Editing a nanobody against a phage VRR-NUC protein

A phenylalanine on a β-strand marks this site on the target, a VRR-NUC domain-containing protein from an uncultured Caudovirales phage. Leucine and valine side chains accompany its ring, and a nearby helix offers an arginine.

Target sequence: MHQFIHVRVPVGKRLPMTVSEKIFQDQVIKVARMQQWLVFHASPSSPRPGVWRSDGNGFPDLVLVSTSVPSRGVIFCELKTAEGKLSAEQEKYARCLINAGIEYHLWRPRDLDAIAARLGRQAKIQ

Starting nanobody: QVQLQESGGGLVQPGGSLRLSCAASGSTGIILVMGWYRQAPGKQRELVAAILIIGLTEYADSVKGRFTISRDNAKNTVYLQMNSLKPEDTAVYYCTAYVLATNTTYWGQGTQVTVSS

The two are predicted to dock like this:
Amino acid sequence: MHQFIHVRVPVGKRLPMTVSEKIFQDQVIKVARMQQWLVFHASPSSPRPGVWRSDGNGFPDLVLVSTSVPSRGVIFCELKTAEGKLSAEQEKYARCLINAGIEYHLWRPRDLDAIAARLGRQAKIQ
Amino acid sequence: QVQLQESGGGLVQPGGSLRLSCAASGSTGIILVMGWYRQAPGKQRELVAAILIIGLTEYADSVKGRFTISRDNAKNTVYLQMNSLKPEDTAVYYCTAYVLATNTTYWGQGTQVTVSS
């Protein structure tokens, strides 16, 4: 299964990141680790009180690297809730990664089954 | 094509410290991830720590708070500062480098770390 950019126009959302987004991120991280992926999680930064901004100037939330199964390579992914929206900087990263032929996904909670299938060892058996 | 040279292993008492280093050489291009794995006798090789080129890190739970991974991108060198060492940390430690262009993880020969009274 493959998934490119899903962009939805959400209603404005207050910062910081919601509890449901945190739960989703933890689920994805757990699945990836169980399937022997290295997981690099970019941390949000808050440069001013009361204002949250994206870390890494739009850098994707996770970089997943399959060092135990190197034929699976690297996946960059952005994790959003159903209402979440890519920033302009996040879209720019996604386009650059996709144009470079690097696997990129925008994942939402509805994608959990597909995420498990993609990260599963059976998806890489060759 | 890519060679990894570990150093810094040795014998140390419980509670002591060691610092491992590993330099990558050859036709590396971008080394997206550098890291350390370890293997104790009779056990499977396990992740100790890994670090992405931009500085994000991942640690095994058993070493969090005691070990610190870092890298010098200009030198293609990764370090592992190991503090509060325990007998359970005794293993051969292997340096790794994931090279983006080849989609290949390269491994060092390993360096022995022994924590014993």
């Amino acid at each position: 299964m493959h998934q490119f950019i899903h962009v939805r126009v959400p209603v404005g959302k207050r910062l910081p990141m919601t509890v449901s987004e945190k739960i989703f991120q933890d689920q994805v991280i757990k699945v990836a680790r169980m399937q022997q992926w290295l997981v690099f999680h970019a941390s949000p930064s808050s440069p001013r009180p009361g204002v949250w901004r994206s870390d890494g100037n739009g850098f994707p939330d996770l970089v997943l690297v399959s060092t135990s199964v190197p034929s699976r390579g690297v996946i960059f992914c952005e994790l959003k809730t159903a209402e979440g929206k890519l920033s302009a900087e996040q879209e720019k990263y996604a386009r650059c990664l996709i144009n470079a032929g690097i696997e990129y996904h925008l994942w939402r909670p509805r994608d959990l089954d597909a995420i498990a299938a993609r990260l599963g060892r059976q998806a890489k058996i060759q | 094509q890519v060679q990894l040279q570990e150093s810094g292993g040795g014998l140390v008492q419980p509670g002591g410290s060691l610092r491992l280093s590993c330099a990558a050489s050859g036709s590396t291009g971008i080394i997206l991830v550098m890291g350390w794995y370890r293997q104790a006798p009779g056990k499977q090789r396990e992740l100790v720590a890994a670090i992405l080129i931009i500085g994000l890190t991942e640690y095994a739970d058993s070493v969090k708070g005691r070990f610190t991974i870092s890298r010098d991108n200009a030198k293609n060198t990764v370090y592992l500062q190991m503090n509060s060492l325990k007998p359970e940390d005794t293993a051969v430690y292997y340096c790794t480098a994931y090279v983006l262009a080849t989609n290949t993880t390269y491994w060092g020969q390993g360096t022995q770390v022994t924590v014993s009274s």

Residues are numbered sequentially along each chain, not by an antibody scheme. The phenylalanine is target Phe40, and the binder meets it with two of its three binding loops, CDR1 and CDR2. Each round applies script-chosen edits to the parent sequence, meaning the best design so far. All structures and binding outcomes here are computer predictions, not measurements.

Round 1. Problem: L52Y, L56Y and Y98R arrive together. In CDR2, Leu52 touches target Phe40 and Val63, and Leu56 touches target Phe40 and Ala42. In CDR3, Tyr98 rests on target Val65. Is predicted binding preserved, improved or reduced? Solution: Greatly reduced, and the parent sequence stays. The variant has no reliable placement on the target. Crowding or a charge on a nonpolar surface could be responsible, but the edits cannot be separated.

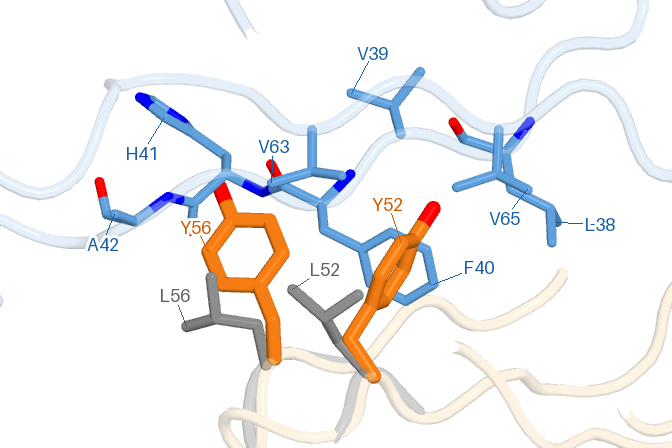
L52Y and L56Y overlaid on the parent pose near target Phe40, Ala42 and Val63, with old side chains gray, new ones orange and target residues blue. Throughout, dashed lines are the polar contacts of just the one model drawn; a bond that most other predictions lack is treated as absent in the text.

Round 2. Problem: I54R replaces a CDR2 isoleucine that lies against target Phe59. What is your call: keep, cut or indifferent? Solution: Cut; predicted binding worsens sharply, and no convincing complex forms. A long, charged side chain may be a poor substitute in this hydrophobic contact.

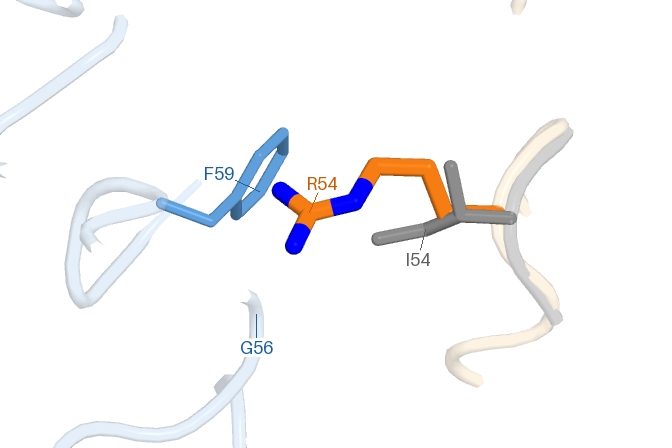
I54R overlaid on the parent pose, with target Gly56 and Phe59.

Round 3. Problem: E58M changes the CDR2 glutamate that forms a salt bridge with target Arg33. Is the variant expected to bind worse? Solution: Yes, far worse, with no dependable pose. Methionine has similar reach but no charge, which suggests that the pairing with the arginine matters.

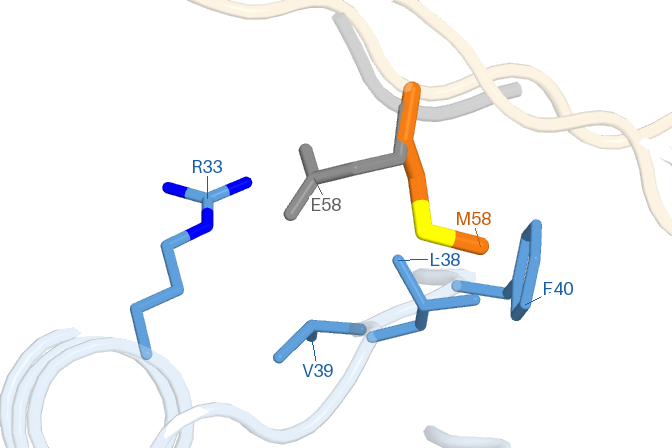
E58M overlaid on the parent pose, with target Arg33, Val39 and Phe40.

Round 4. Problem: T105S removes a methyl group from a CDR3 threonine that grazes target Thr67. True or false: this weakens predicted binding. Solution: False, it strengthens it, and T105S enters the parent sequence. Ser105 brushes target Ser66 and Thr67, while binder Glu58 gains contact with target Phe40. The smaller residue may let the binder settle differently, though such light contacts explain little.

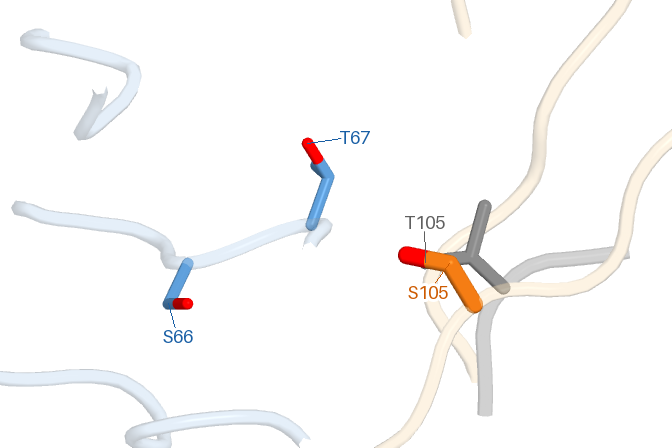
T105S beside target Ser66 and Thr67.

Round 5. Problem: E58W puts tryptophan in place of the glutamate, which now meets both target Arg33 and Phe40. Is predicted binding up, down or flat? Solution: Far down, and the binder's position becomes uncertain. A large ring apparently cannot make up for the missing salt bridge, even with an aromatic neighbor available.

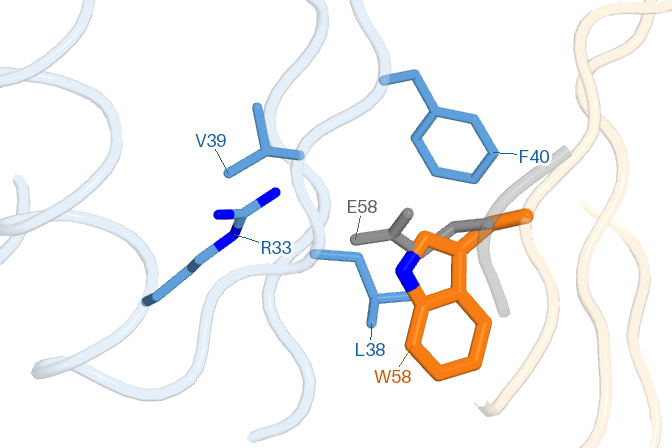
E58W with target Arg33, Val39 and Phe40.

Round 6. Problem: Y98N shrinks the CDR3 tyrosine, which currently covers target Val65, Gly73 and Val74 and hydrogen-bonds to target Ser71. Is modelled binding preserved, improved or reduced? Solution: Reduced. Asn98 retains only target Val74. Binder Leu32, Leu100 and Asn103 pick up contacts, but binder Ile54 loses target Trp52 and binder Leu56 loses target Phe40. Asparagine is probably too small and polar to cover the same surface.

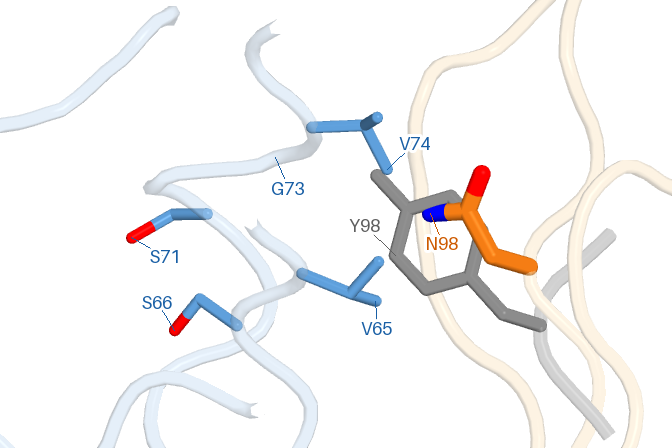
Y98N with target Val65, Ser71, Gly73 and Val74.

Round 7. Problem: N103K replaces a CDR3 asparagine that touches target Ile125 and hydrogen-bonds through its backbone to target Ser71. Keep, cut or indifferent? Solution: Cut; computed binding worsens. The binder shifts, Lys103 hydrogen-bonds to the backbone of target Gly101, and binder Leu100 meets target Ile102. The new contacts seem to be worth less than the arrangement they displace.

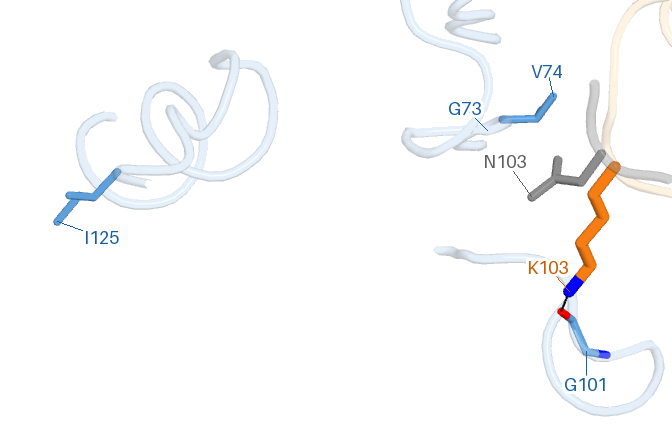
N103K with target Gly73, Gly101 and Ile125.

Round 8. Problem: L56N swaps the CDR2 leucine on target Phe40 and Ala42 for a polar residue of similar size. Is this variant predicted to bind worse? Solution: Yes, worse. Asn56 hydrogen-bonds to the backbone of target His41, but the leucine's packing is gone, and binder Glu58 also loses target Phe40. One hydrogen bond, which must compete with water, probably does not repay that loss.

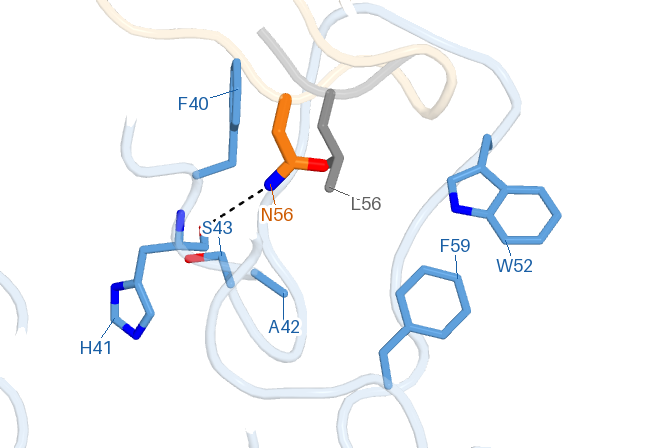
L56N with target Phe40, His41 and Ala42.

Round 9. Problem: L56P, E58Y and Y98R change the leucine on target Phe40 and Ala42, the glutamate paired with target Arg33, and the tyrosine over target Val65 and Val74. True or false: the trio makes a weaker binder in the model. Solution: True, much weaker, with no credible docking. Removing the acid was costly by itself in rounds 3 and 5, but any of these edits could contribute.

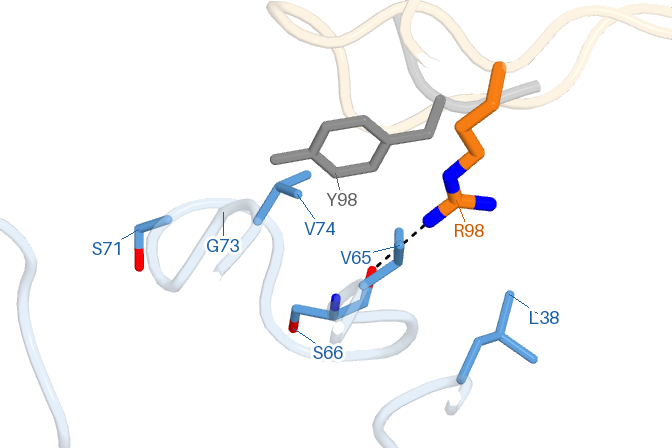
Y98R with target Val65, Ser71 and Val74.

Round 10. Problem: A50W enlarges a CDR2 alanine that sits against target Leu38 and Phe40. Up, down or flat for expected binding? Solution: Steeply down, without a trustworthy pose. If a methyl group already reaches the target here, there is likely no room for tryptophan.

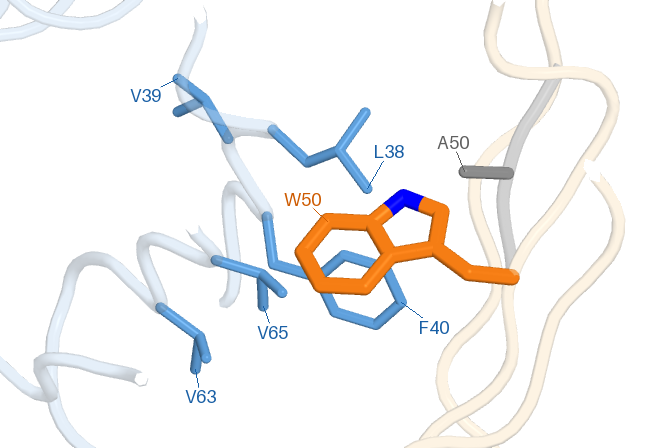
A50W with target Leu38, Phe40 and Val65.

Round 11. Problem: L32F puts a ring in place of the CDR1 leucine touching target Val74. Is predicted binding preserved, improved or reduced? Solution: Improved, so L32F joins T105S in the parent sequence. Phe32 spans target Val63, Val65, Val74 and Phe76. Binder Leu100 also reaches target Val74, and binder Asn103 gains a hydrogen bond to the backbone of target Pro70. The ring appears to fill hydrophobic space that leucine leaves open.

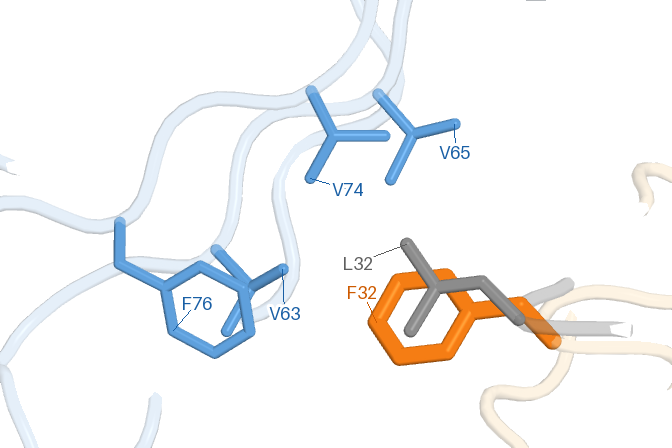
L32F with target Val63, Val65, Val74 and Phe76.

Round 12. Problem: L52F, Y98W and N103I alter the leucine on target Phe40 and Val63, the tyrosine now on target Val65, Thr67 and Val74, and the asparagine bonded to target Pro70. Keep, cut or indifferent? Solution: Cut; modelled binding is far worse, and no clear binding mode emerges. Bigger rings may overfill these positions, though no edit is tested alone.

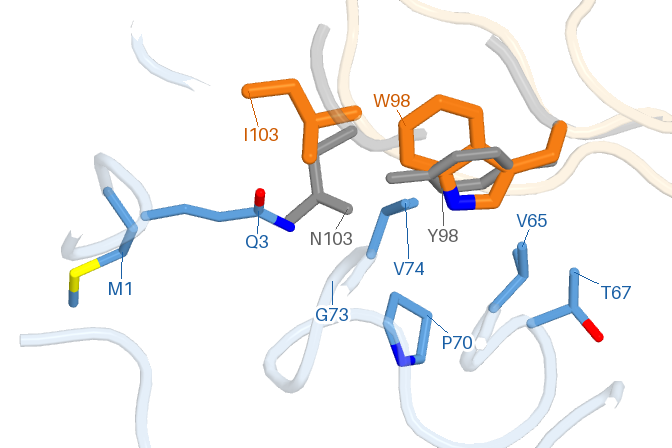
Y98W and N103I overlaid on the parent pose, with target Val65, Pro70 and Val74.

Round 13. Problem: V33A trims the CDR1 valine that contacts target Phe40 and Val65. Should we expect worse binding? Solution: Yes, the prediction is far worse. Ala33 only skims target Val65. Binder Tyr37 trades its hydrogen bond to target Thr67 for contact with target Leu38, and the CDR3 contacts gained in round 11 disappear. Valine's branches seem both to fill space and to steady the wider interface.

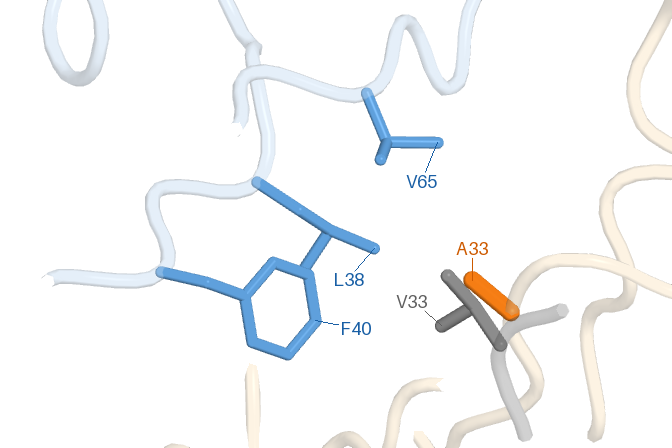
V33A with target Leu38, Phe40 and Val65.

Round 14. Problem: A50L, G55S and L56A all fall in CDR2. Ala50 meets target Leu38 and Phe40, Gly55 has no consistent partner, and Leu56 meets target Phe40 and Ala42. True or false: computed binding weakens. Solution: True, by a wide margin, leaving the pose unresolved. Crowding at position 50 and lost packing at 56 would fit rounds 10 and 8, but neither is isolated here.

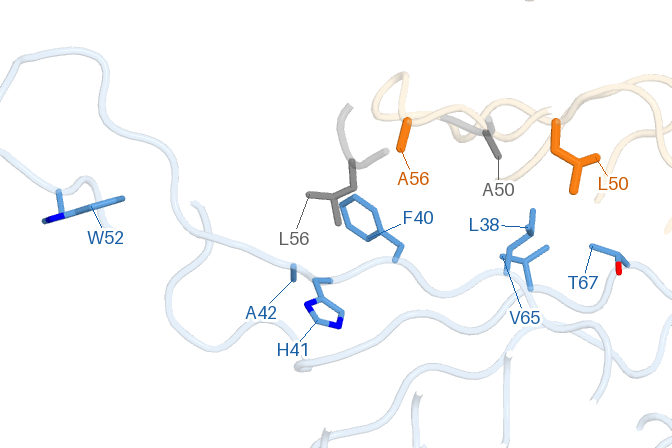
A50L and L56A with target Leu38, Phe40 and Ala42.

Round 15. Problem: E58D, N103R and T104Q come together. Binder Glu58 pairs with target Arg33, hydrogen-bonds to the backbone of target Val39, and leans on that valine and target Phe40. In CDR3, Asn103 bonds to the backbone of target Pro70, while Thr104 makes no lasting contact. Is predicted binding up, down or flat? Solution: Up, and all three edits enter the parent sequence. Asp58 keeps the glutamate's contacts. Arg103 lightly touches target Pro70, Ser71 and Gly73, Gln104 grazes the proline, and binder Tyr98 now rests on it and bonds to its backbone. A shorter acid or a resettled CDR3 could explain the gain, so no single edit gets the credit.

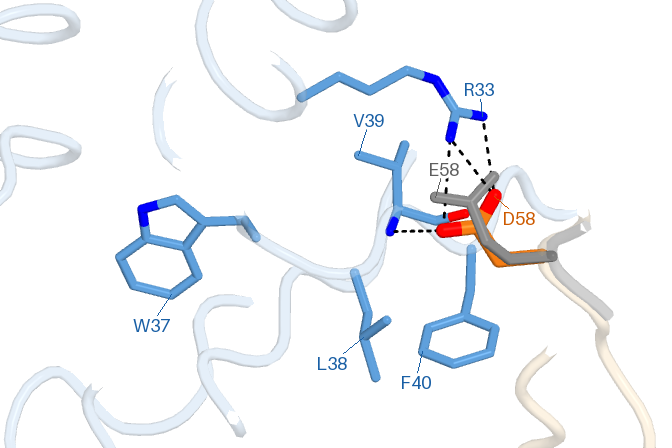
E58D with target Arg33, Val39 and Phe40.

Round 16. Problem: I51P changes a CDR2 isoleucine that just reaches target Phe40. In CDR3, L100R replaces the leucine on target Val74, and S105Y replaces the serine that now touches target Pro70 and hydrogen-bonds to the backbone of target Thr67. Is expected binding preserved, improved or reduced? Solution: Severely reduced, with no reliable complex to inspect. Backbone strain from proline, a charge against valine and extra bulk at position 105 are all possible causes.

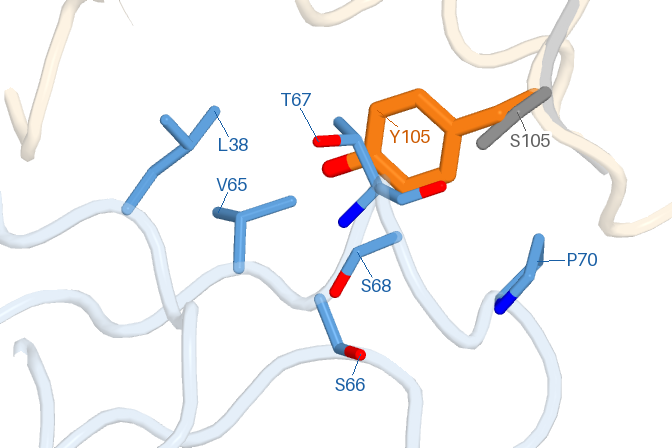
S105Y overlaid on the parent pose, with target Ser66, Thr67 and Pro70.

The best design is the one from round 15, carrying L32F, E58D, N103R, T104Q and T105S. It is predicted to bind far better than the starting nanobody, and its interface is modelled with confidence.

Final sequence: QVQLQESGGGLVQPGGSLRLSCAASGSTGIIFVMGWYRQAPGKQRELVAAILIIGLTDYADSVKGRFTISRDNAKNTVYLQMNSLKPEDTAVYYCTAYVLATRQSYWGQGTQVTVSS

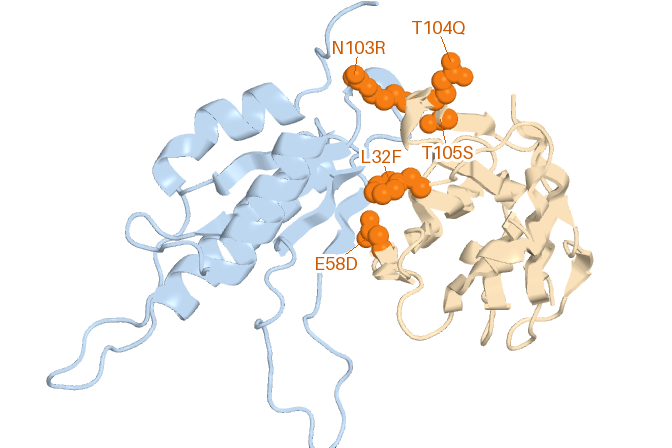
The final complex, with the target pale blue, the binder pale orange and side chains that differ from the start as orange spheres.

What does this target want from a binder? The predictions favor a closely fitted hydrophobic cover over its strands. Around target Phe40, that means binder Val33, Leu52 and Leu56, with a small alanine at position 50. Binder Phe32 suits the patch around target Val74 and Phe76. Binder Ile54 covers target Phe59, Leu100 adds to the contact with target Val74, and framework Leu47 covers target Leu38.

Around that core, the predictions favor an acid at binder position 58 to meet target Arg33, and either glutamate or aspartate makes the bridge. They also favor binder Tyr98 and a small Ser105 against the target loop holding Thr67 and Pro70, where framework Tyr37 adds a hydrogen bond. Binder positions 103 and 104 end up with only light contacts, and their preferences are less clear.

The predictions argue against removing the acid, putting bulk at position 50, shrinking position 33, or trading hydrophobic packing at 54, 56 or 98 for a polar or charged side chain.